User: The target is a phage tail assembly protein, or possibly one domain of it, and the binder is an 87-residue minibinder.

Target: MAKLPDYLKFNHETGHCDITLSRPLKIAGVDVSVLRMREPTVADQEIASDMGGSDAAREIQTFANLCEQAPDDIRRLPLKDYKRLQSAYISFLD

Starting binder: SAVEAARRLFREGLRAVPVPEEERRRIERVADRLFDYVRAAGFSQLVGTVLDYLYNFAERNGMKKAARAVERVFRRYERYRRRARSQ

Backbone model:
Amino acid sequence: MAKLPDYLKFNHETGHCDITLSRPLKIAGVDVSVLRMREPTVADQEIASDMGGSDAAREIQTFANLCEQAPDDIRRLPLKDYKRLQSAYISFLD
Amino acid sequence: SAVEAARRLFREGLRAVPVPEEERRRIERVADRLFDYVRAAGFSQLVGTVLDYLYNFAERNGMKKAARAVERVFRRYERYRRRARSQ
């Protein structure tokens, strides 16, 4: 079986992916090293397709919802870590 | 659209390399599913991530010729993206 990146840990029983960040992000005074993304549903896709704004802004809001974080905290991620969220999202769709 | 341009480049790239038919069908099914979802959500900026995922999928499954084809597709797609942004 092919191996997923070591920064992505999927739990198919709970429908979550734990995404290890390359460095901590400070959220509400706490260092966060792992973000948990829930599996997108049909409703999430409908909400995403109905959002206004640029594709990038809509994607940030979608990831914020799936990770239960504020979109501004998603915006503060280093690009390297944002790409980890993108990878997790695409992996759920396979 | 960017998704449909990527899909076309992907199919052309796989045909340009003698990929075994079983491997080609398998990776094309995964690719079509991912492209369809990304298009439906309107996240065309994720096309690069899909191609990277497909490269890693081919590598993880020992599909060496398919992986090389996808790598070339990725470079062609990046050139396409640069030209589209400058227009």

Where is the site?

Expert: It spans the target's helical stretches from Gln45 to Thr62 and Gln86 to Leu93, plus both chain ends. The binder faces it with its second and third helices and their connecting loop. All structures and binding outcomes here come from a prediction model, not from measurement.

User: What happens with binder arginine 33 to valine, tyrosine 37 to phenylalanine and alanine 40 to leucine?

Expert: This candidate ranks far worse than the start, and the model cannot place it reliably. Valine cannot keep Arg33's salt bridge to target Asp94, but the three substitutions share the blame.

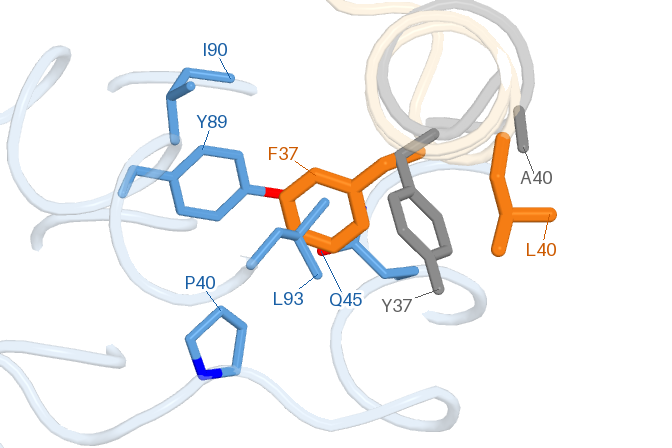
Tyrosine 37 to phenylalanine and alanine 40 to leucine near target Gln45 and Leu93, with old side chains gray, new ones orange and target residues blue. Only one of the repeated predictions is pictured each time, with dashes for its possible hydrogen bonds; the text follows the consensus of the predictions, so the two can differ.

User: And binder glutamine 45 to leucine?

Expert: It is predicted to bind much more weakly. Glutamine hydrogen-bonds to target Glu59 and the Asp55 backbone, whereas leucine only rests against Ala56. A bulky, greasy group probably suits this acidic patch poorly.

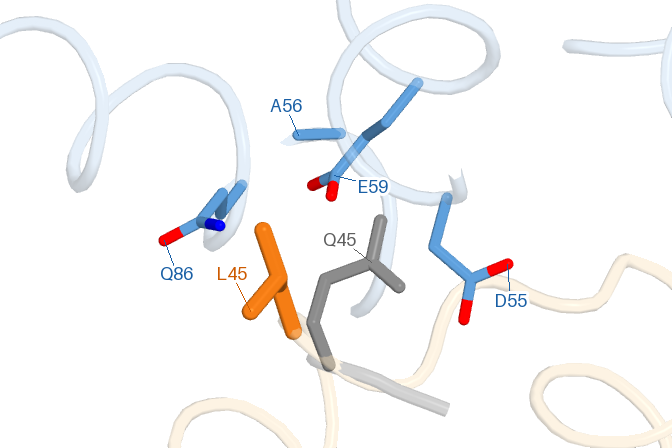
Glutamine 45 to leucine beside target Asp55, Ala56 and Glu59.

User: What about leucine 34 to tyrosine?

Expert: The ranking hardly moves, so the start remains the current lead. Tyrosine keeps leucine's contacts with target Ile90 and Leu93, but not Asp94. Binder Tyr37 gains contacts with target Tyr89 and Ile90 while the Arg33 salt bridge disappears, perhaps an even trade.

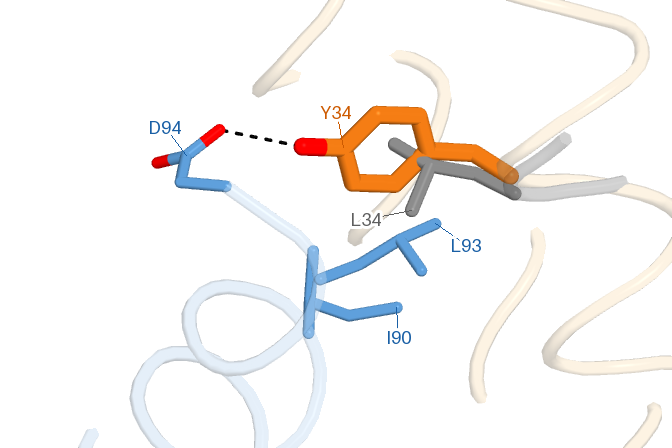
Leucine 34 to tyrosine beside target Ile90, Leu93 and Asp94.

User: Suppose the binder takes leucine 14 to isoleucine, valine 38 to leucine and glutamine 45 to glycine.

Expert: That is inferior by the score. Position 14 makes no lasting target contact, and either residue at 38 just grazes target Ile90. Glycine gives up glutamine's hydrogen bonds, though no single substitution can be blamed.

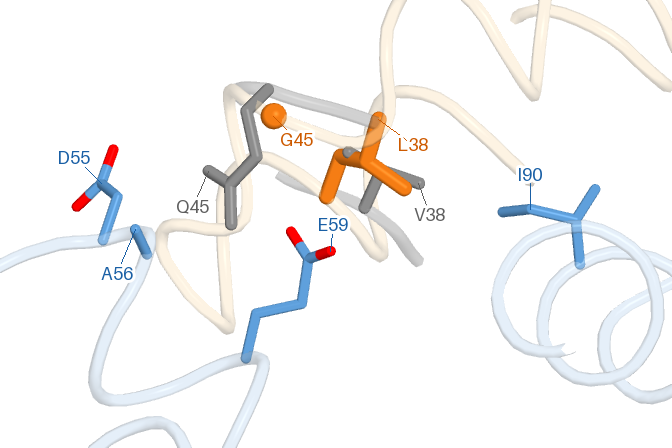
Glutamine 45 to glycine and valine 38 to leucine near target Asp55, Glu59 and Ile90.

User: How does alanine 40 to glycine fare?

Expert: It is expected to reduce affinity sharply. Alanine only brushes target Gln45 and Ser49, and glycine just Ser49, but binder Tyr37 also loses its backbone hydrogen bond to target Gln45. Glycine's flexibility may loosen this end of the helix.

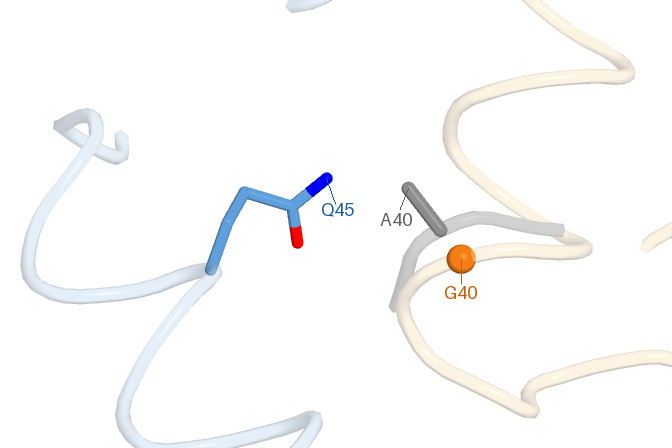
Alanine 40 to glycine near target Gln45.

User: And alanine 41 to arginine, tyrosine 53 to histidine and arginine 60 to methionine?

Expert: Together they rank much worse. Arg41 adds hydrogen bonds to target Gln45 and Tyr89, but His53 loses target Ser91 and Met60 loses target Lys3. Binder Tyr37 and Phe43 shed contacts too, so the new bonds apparently fail to compensate.

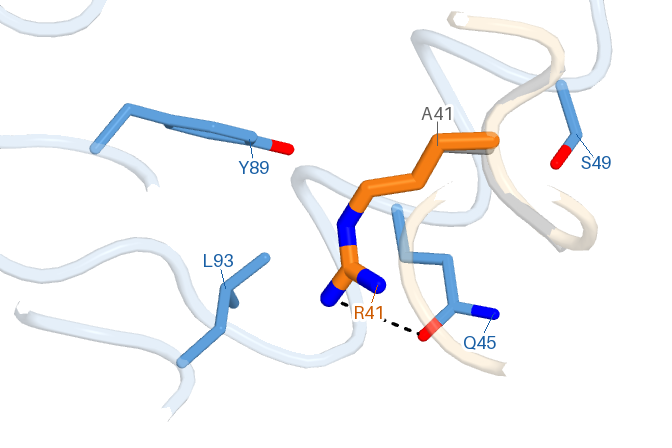
Alanine 41 to arginine near target Gln45 and Tyr89.

User: What does arginine 60 to leucine do?

Expert: Predicted binding is essentially unchanged. Arginine lies against target Ala2 and Lys3 and hydrogen-bonds to the latter's backbone, while leucine holds on to neither. That grip seems to be worth little.

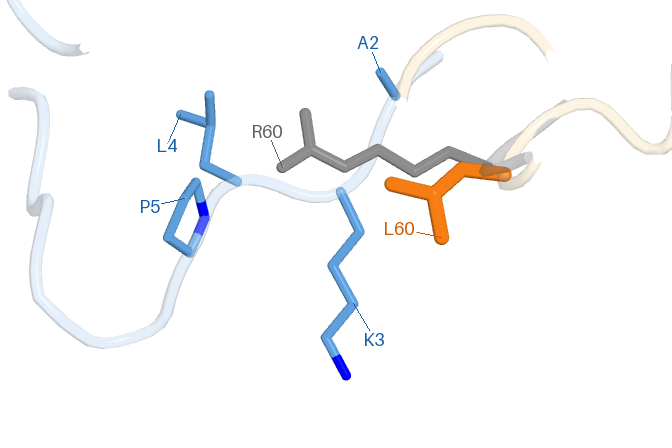
Arginine 60 to leucine near target Ala2 and Lys3.

User: Phenylalanine 43 to tyrosine?

Expert: The candidate is far inferior by the score. This binder loop residue nestles among target Ala48, Arg58, Glu59, Thr62 and Tyr89. Tyrosine hydrogen-bonds to Thr62 but loses its packing there and against Ala48, suggesting a pocket too snug for a hydroxyl.

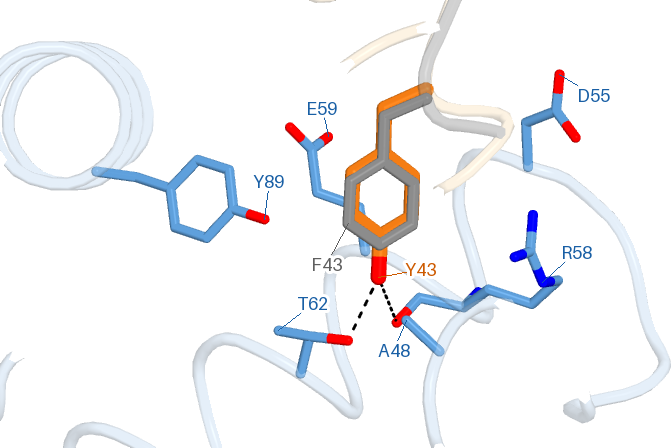
Phenylalanine 43 to tyrosine among target Ala48, Arg58, Glu59, Thr62 and Tyr89.

User: How about binder glutamine 45 to tyrosine?

Expert: A large drop in affinity is expected, so the start is still the current lead. Like leucine, tyrosine exchanges the bonds to target Asp55 and Glu59 for contact with Ala56. The ring probably fits poorly beside those acids.

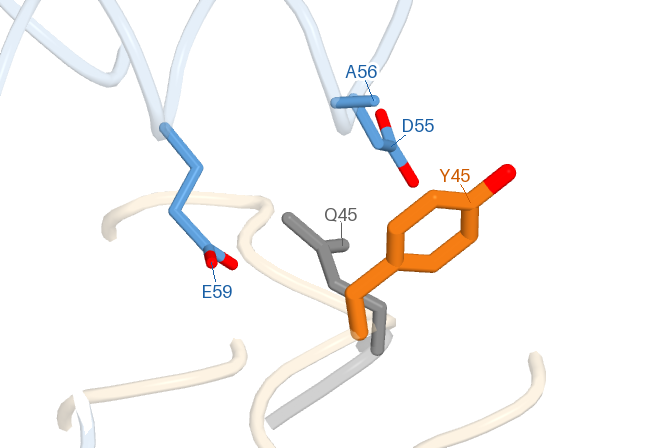
Glutamine 45 to tyrosine beside target Asp55, Ala56 and Glu59.

User: What of tyrosine 37 to glycine, valine 38 to leucine and phenylalanine 57 to serine?

Expert: This candidate is predicted to bind more tightly and becomes the current lead. Gly37 gives up tyrosine's packing on target Leu93 but keeps the backbone bond to target Gln45. Leu38 now brushes Leu93 as well as Ile90, and position 57 stays peripheral. Binder Ala41 gains contact with target Gln45. Removing a ring may let the helix settle closer, but the credit cannot be divided.

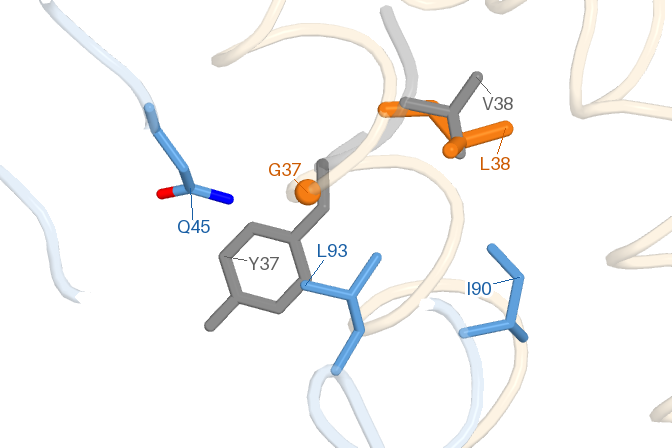
Tyrosine 37 to glycine and valine 38 to leucine near target Gln45, Ile90 and Leu93.

User: On that lead, what does binder glutamine 45 to leucine do?

Expert: It ranks worse. Leucine touches target Asp55 and Ala56 without glutamine's hydrogen bonds, and binder Phe43 loses contact with target Arg58. Binder Ser44 gains a bond to Asp55, apparently too little to offset the greasy neighbor.

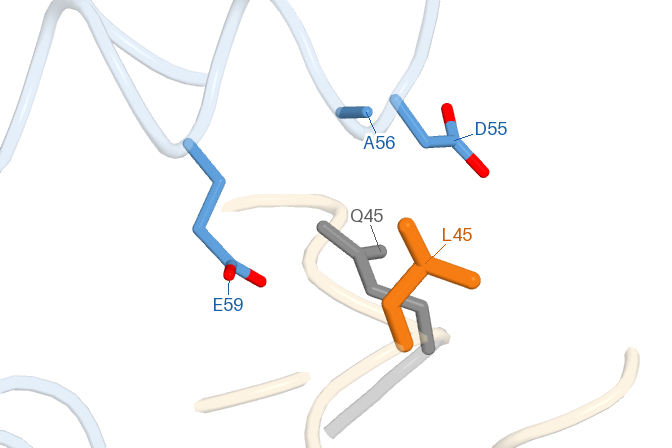
Glutamine 45 to leucine near target Asp55, Ala56 and Glu59.

User: And leucine 34 to asparagine, glycine 37 to alanine and glycine 42 to histidine?

Expert: Much weaker binding is predicted, with no dependable placement. Polar asparagine may suit target Ile90 and Leu93 badly, or histidine may distort the turn where Gly42's backbone bonds to target Arg58. Neither idea is tested separately.

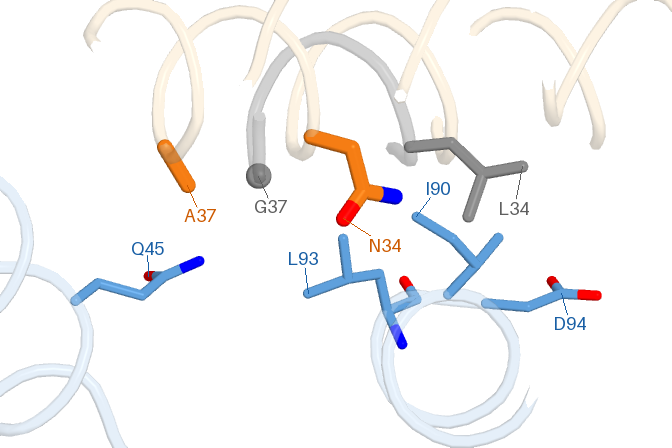
Leucine 34 to asparagine and glycine 37 to alanine, overlaid on the lead's pose near target Gln45, Ile90 and Leu93.

User: What happens with valine 50 to alanine?

Expert: It is superior by the score and is carried forward as the current lead. Valine presses on target Ile90, which alanine only skims, while binder Leu38 now packs properly against Ile90 and Leu93. The smaller side chain probably lets that hydrophobic surface nest deeper.

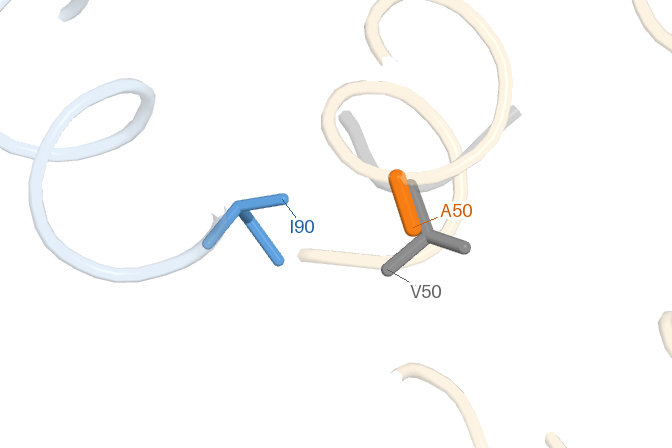
Valine 50 to alanine beside target Ile90.

User: Then alanine 50 to lysine?

Expert: That ranks far worse, and no trustworthy complex emerges. A long, charged side chain presumably finds neither room nor a partner where alanine faces target Ile90.

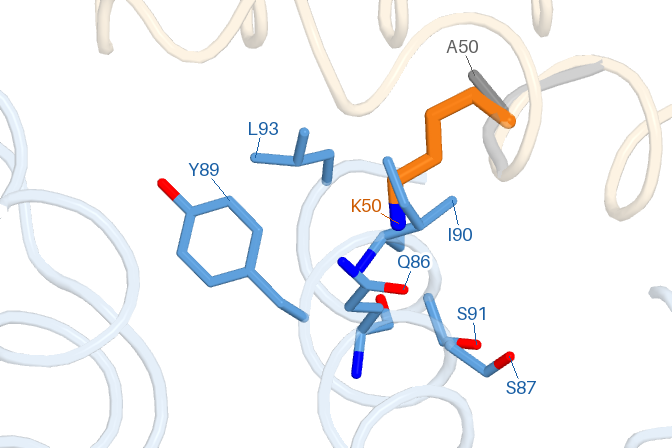
Alanine 50 to lysine, overlaid on the lead's pose near target Tyr89, Ile90 and Leu93.

User: What about glutamate 22 to aspartate, arginine 60 to aspartate and lysine 64 to proline?

Expert: The score is about level, and the lead stays. Binder positions 22 and 64 make no sustained target contact. Asp60 keeps arginine's packing and hydrogen bond with target Lys3 despite the reversed charge, again suggesting a tolerant position.

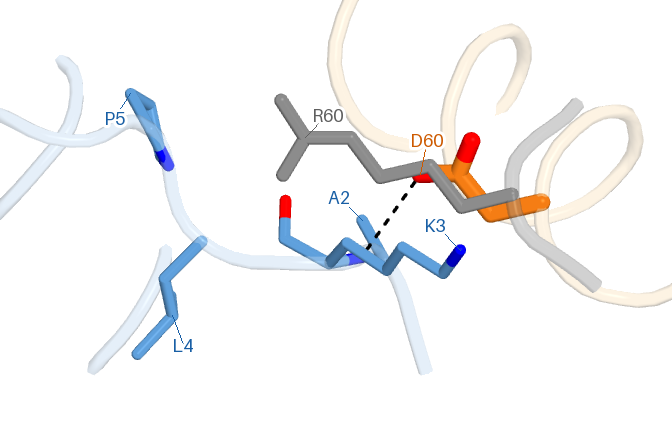
Arginine 60 to aspartate near target Ala2 and Lys3.

User: And binder valine 30 to leucine, alanine 40 to glutamine and glutamine 45 to tyrosine?

Expert: The combination is expected to reduce affinity. Leu30 still touches target Asp94, but Gln40 loosens alanine's contact with target Gln45. Tyr45 loses the bonds to target Asp55 and Glu59, and binder Ala41 its backbone bond to target Arg58. Tyrosine is a plausible culprit, given its earlier result alone.

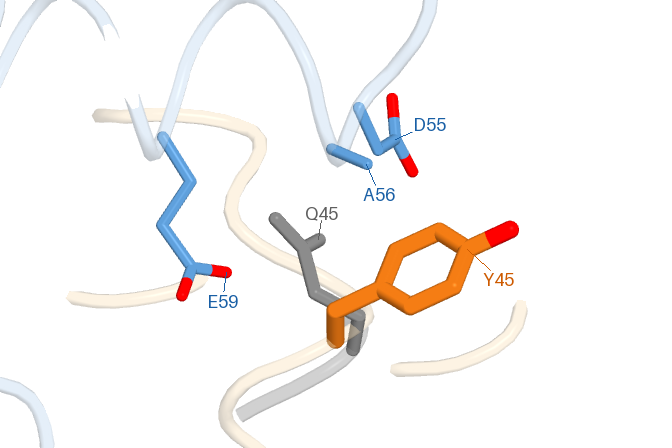
Glutamine 45 to tyrosine near target Asp55, Ala56 and Glu59.

User: Alanine 31 to glycine?

Expert: It ranks about the same and is not kept. Neither residue engages the target, and the helix seems to tolerate glycine here.

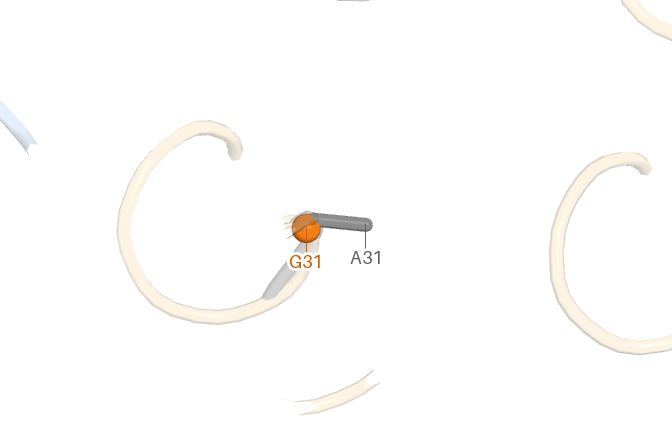
Alanine 31 to glycine, with no target residue close enough to draw.

User: How does binder glutamine 45 to glycine do by itself?

Expert: Predicted affinity barely changes, so the lead stands. Glycine loses both hydrogen bonds and merely grazes target Glu59. Those bonds therefore look dispensable in this lead, and leucine and tyrosine probably suffer more from their bulk and greasiness than from missing bonds.

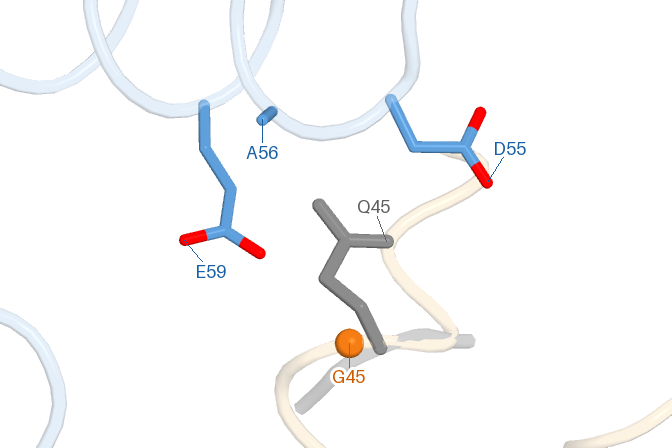
Glutamine 45 to glycine beside target Asp55 and Glu59.

User: Which design is best overall, and what does this target want?

Expert: The best carries tyrosine 37 to glycine, valine 38 to leucine, valine 50 to alanine and phenylalanine 57 to serine. It ranks far better than the start, with a confidently modelled interface.

Final binder: SAVEAARRLFREGLRAVPVPEEERRRIERVADRLFDGLRAAGFSQLVGTALDYLYNSAERNGMKKAARAVERVFRRYERYRRRARSQ

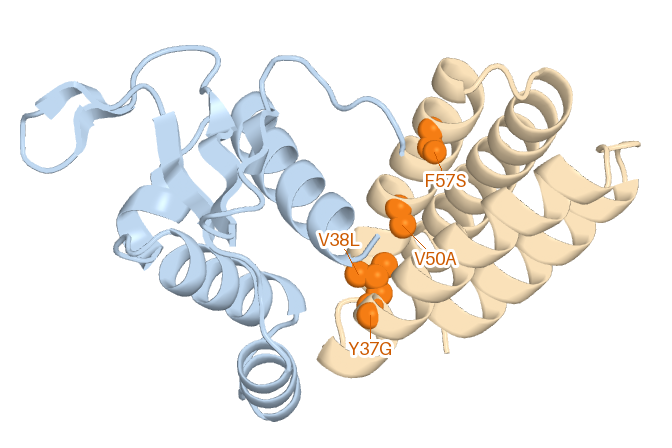
The final complex, with the target pale blue, the binder pale orange and the changed side chains as orange spheres.

The predictions favor hydrophobic cover for target Ile90 and Leu93, supplied by binder Leu34 and Leu38, with a small alanine at 50 leaving room. Gly37 and Ser57 accompany this arrangement, though their separate worth is unknown. They also favor phenylalanine in the pocket at binder position 43 and alanine at 40.

Around that core, the backbones of binder Ala41 and Gly42 bond to target Arg58, Leu46 and Thr49 rest against target Gln86, and Arg33 and Tyr53 hold target Asp94. Binder position 45 accepts glutamine or, in the best design, glycine, while position 60 is permissive. The predictions argue against leucine or tyrosine at 45, tyrosine at 43, glycine at 40 and lysine at 50.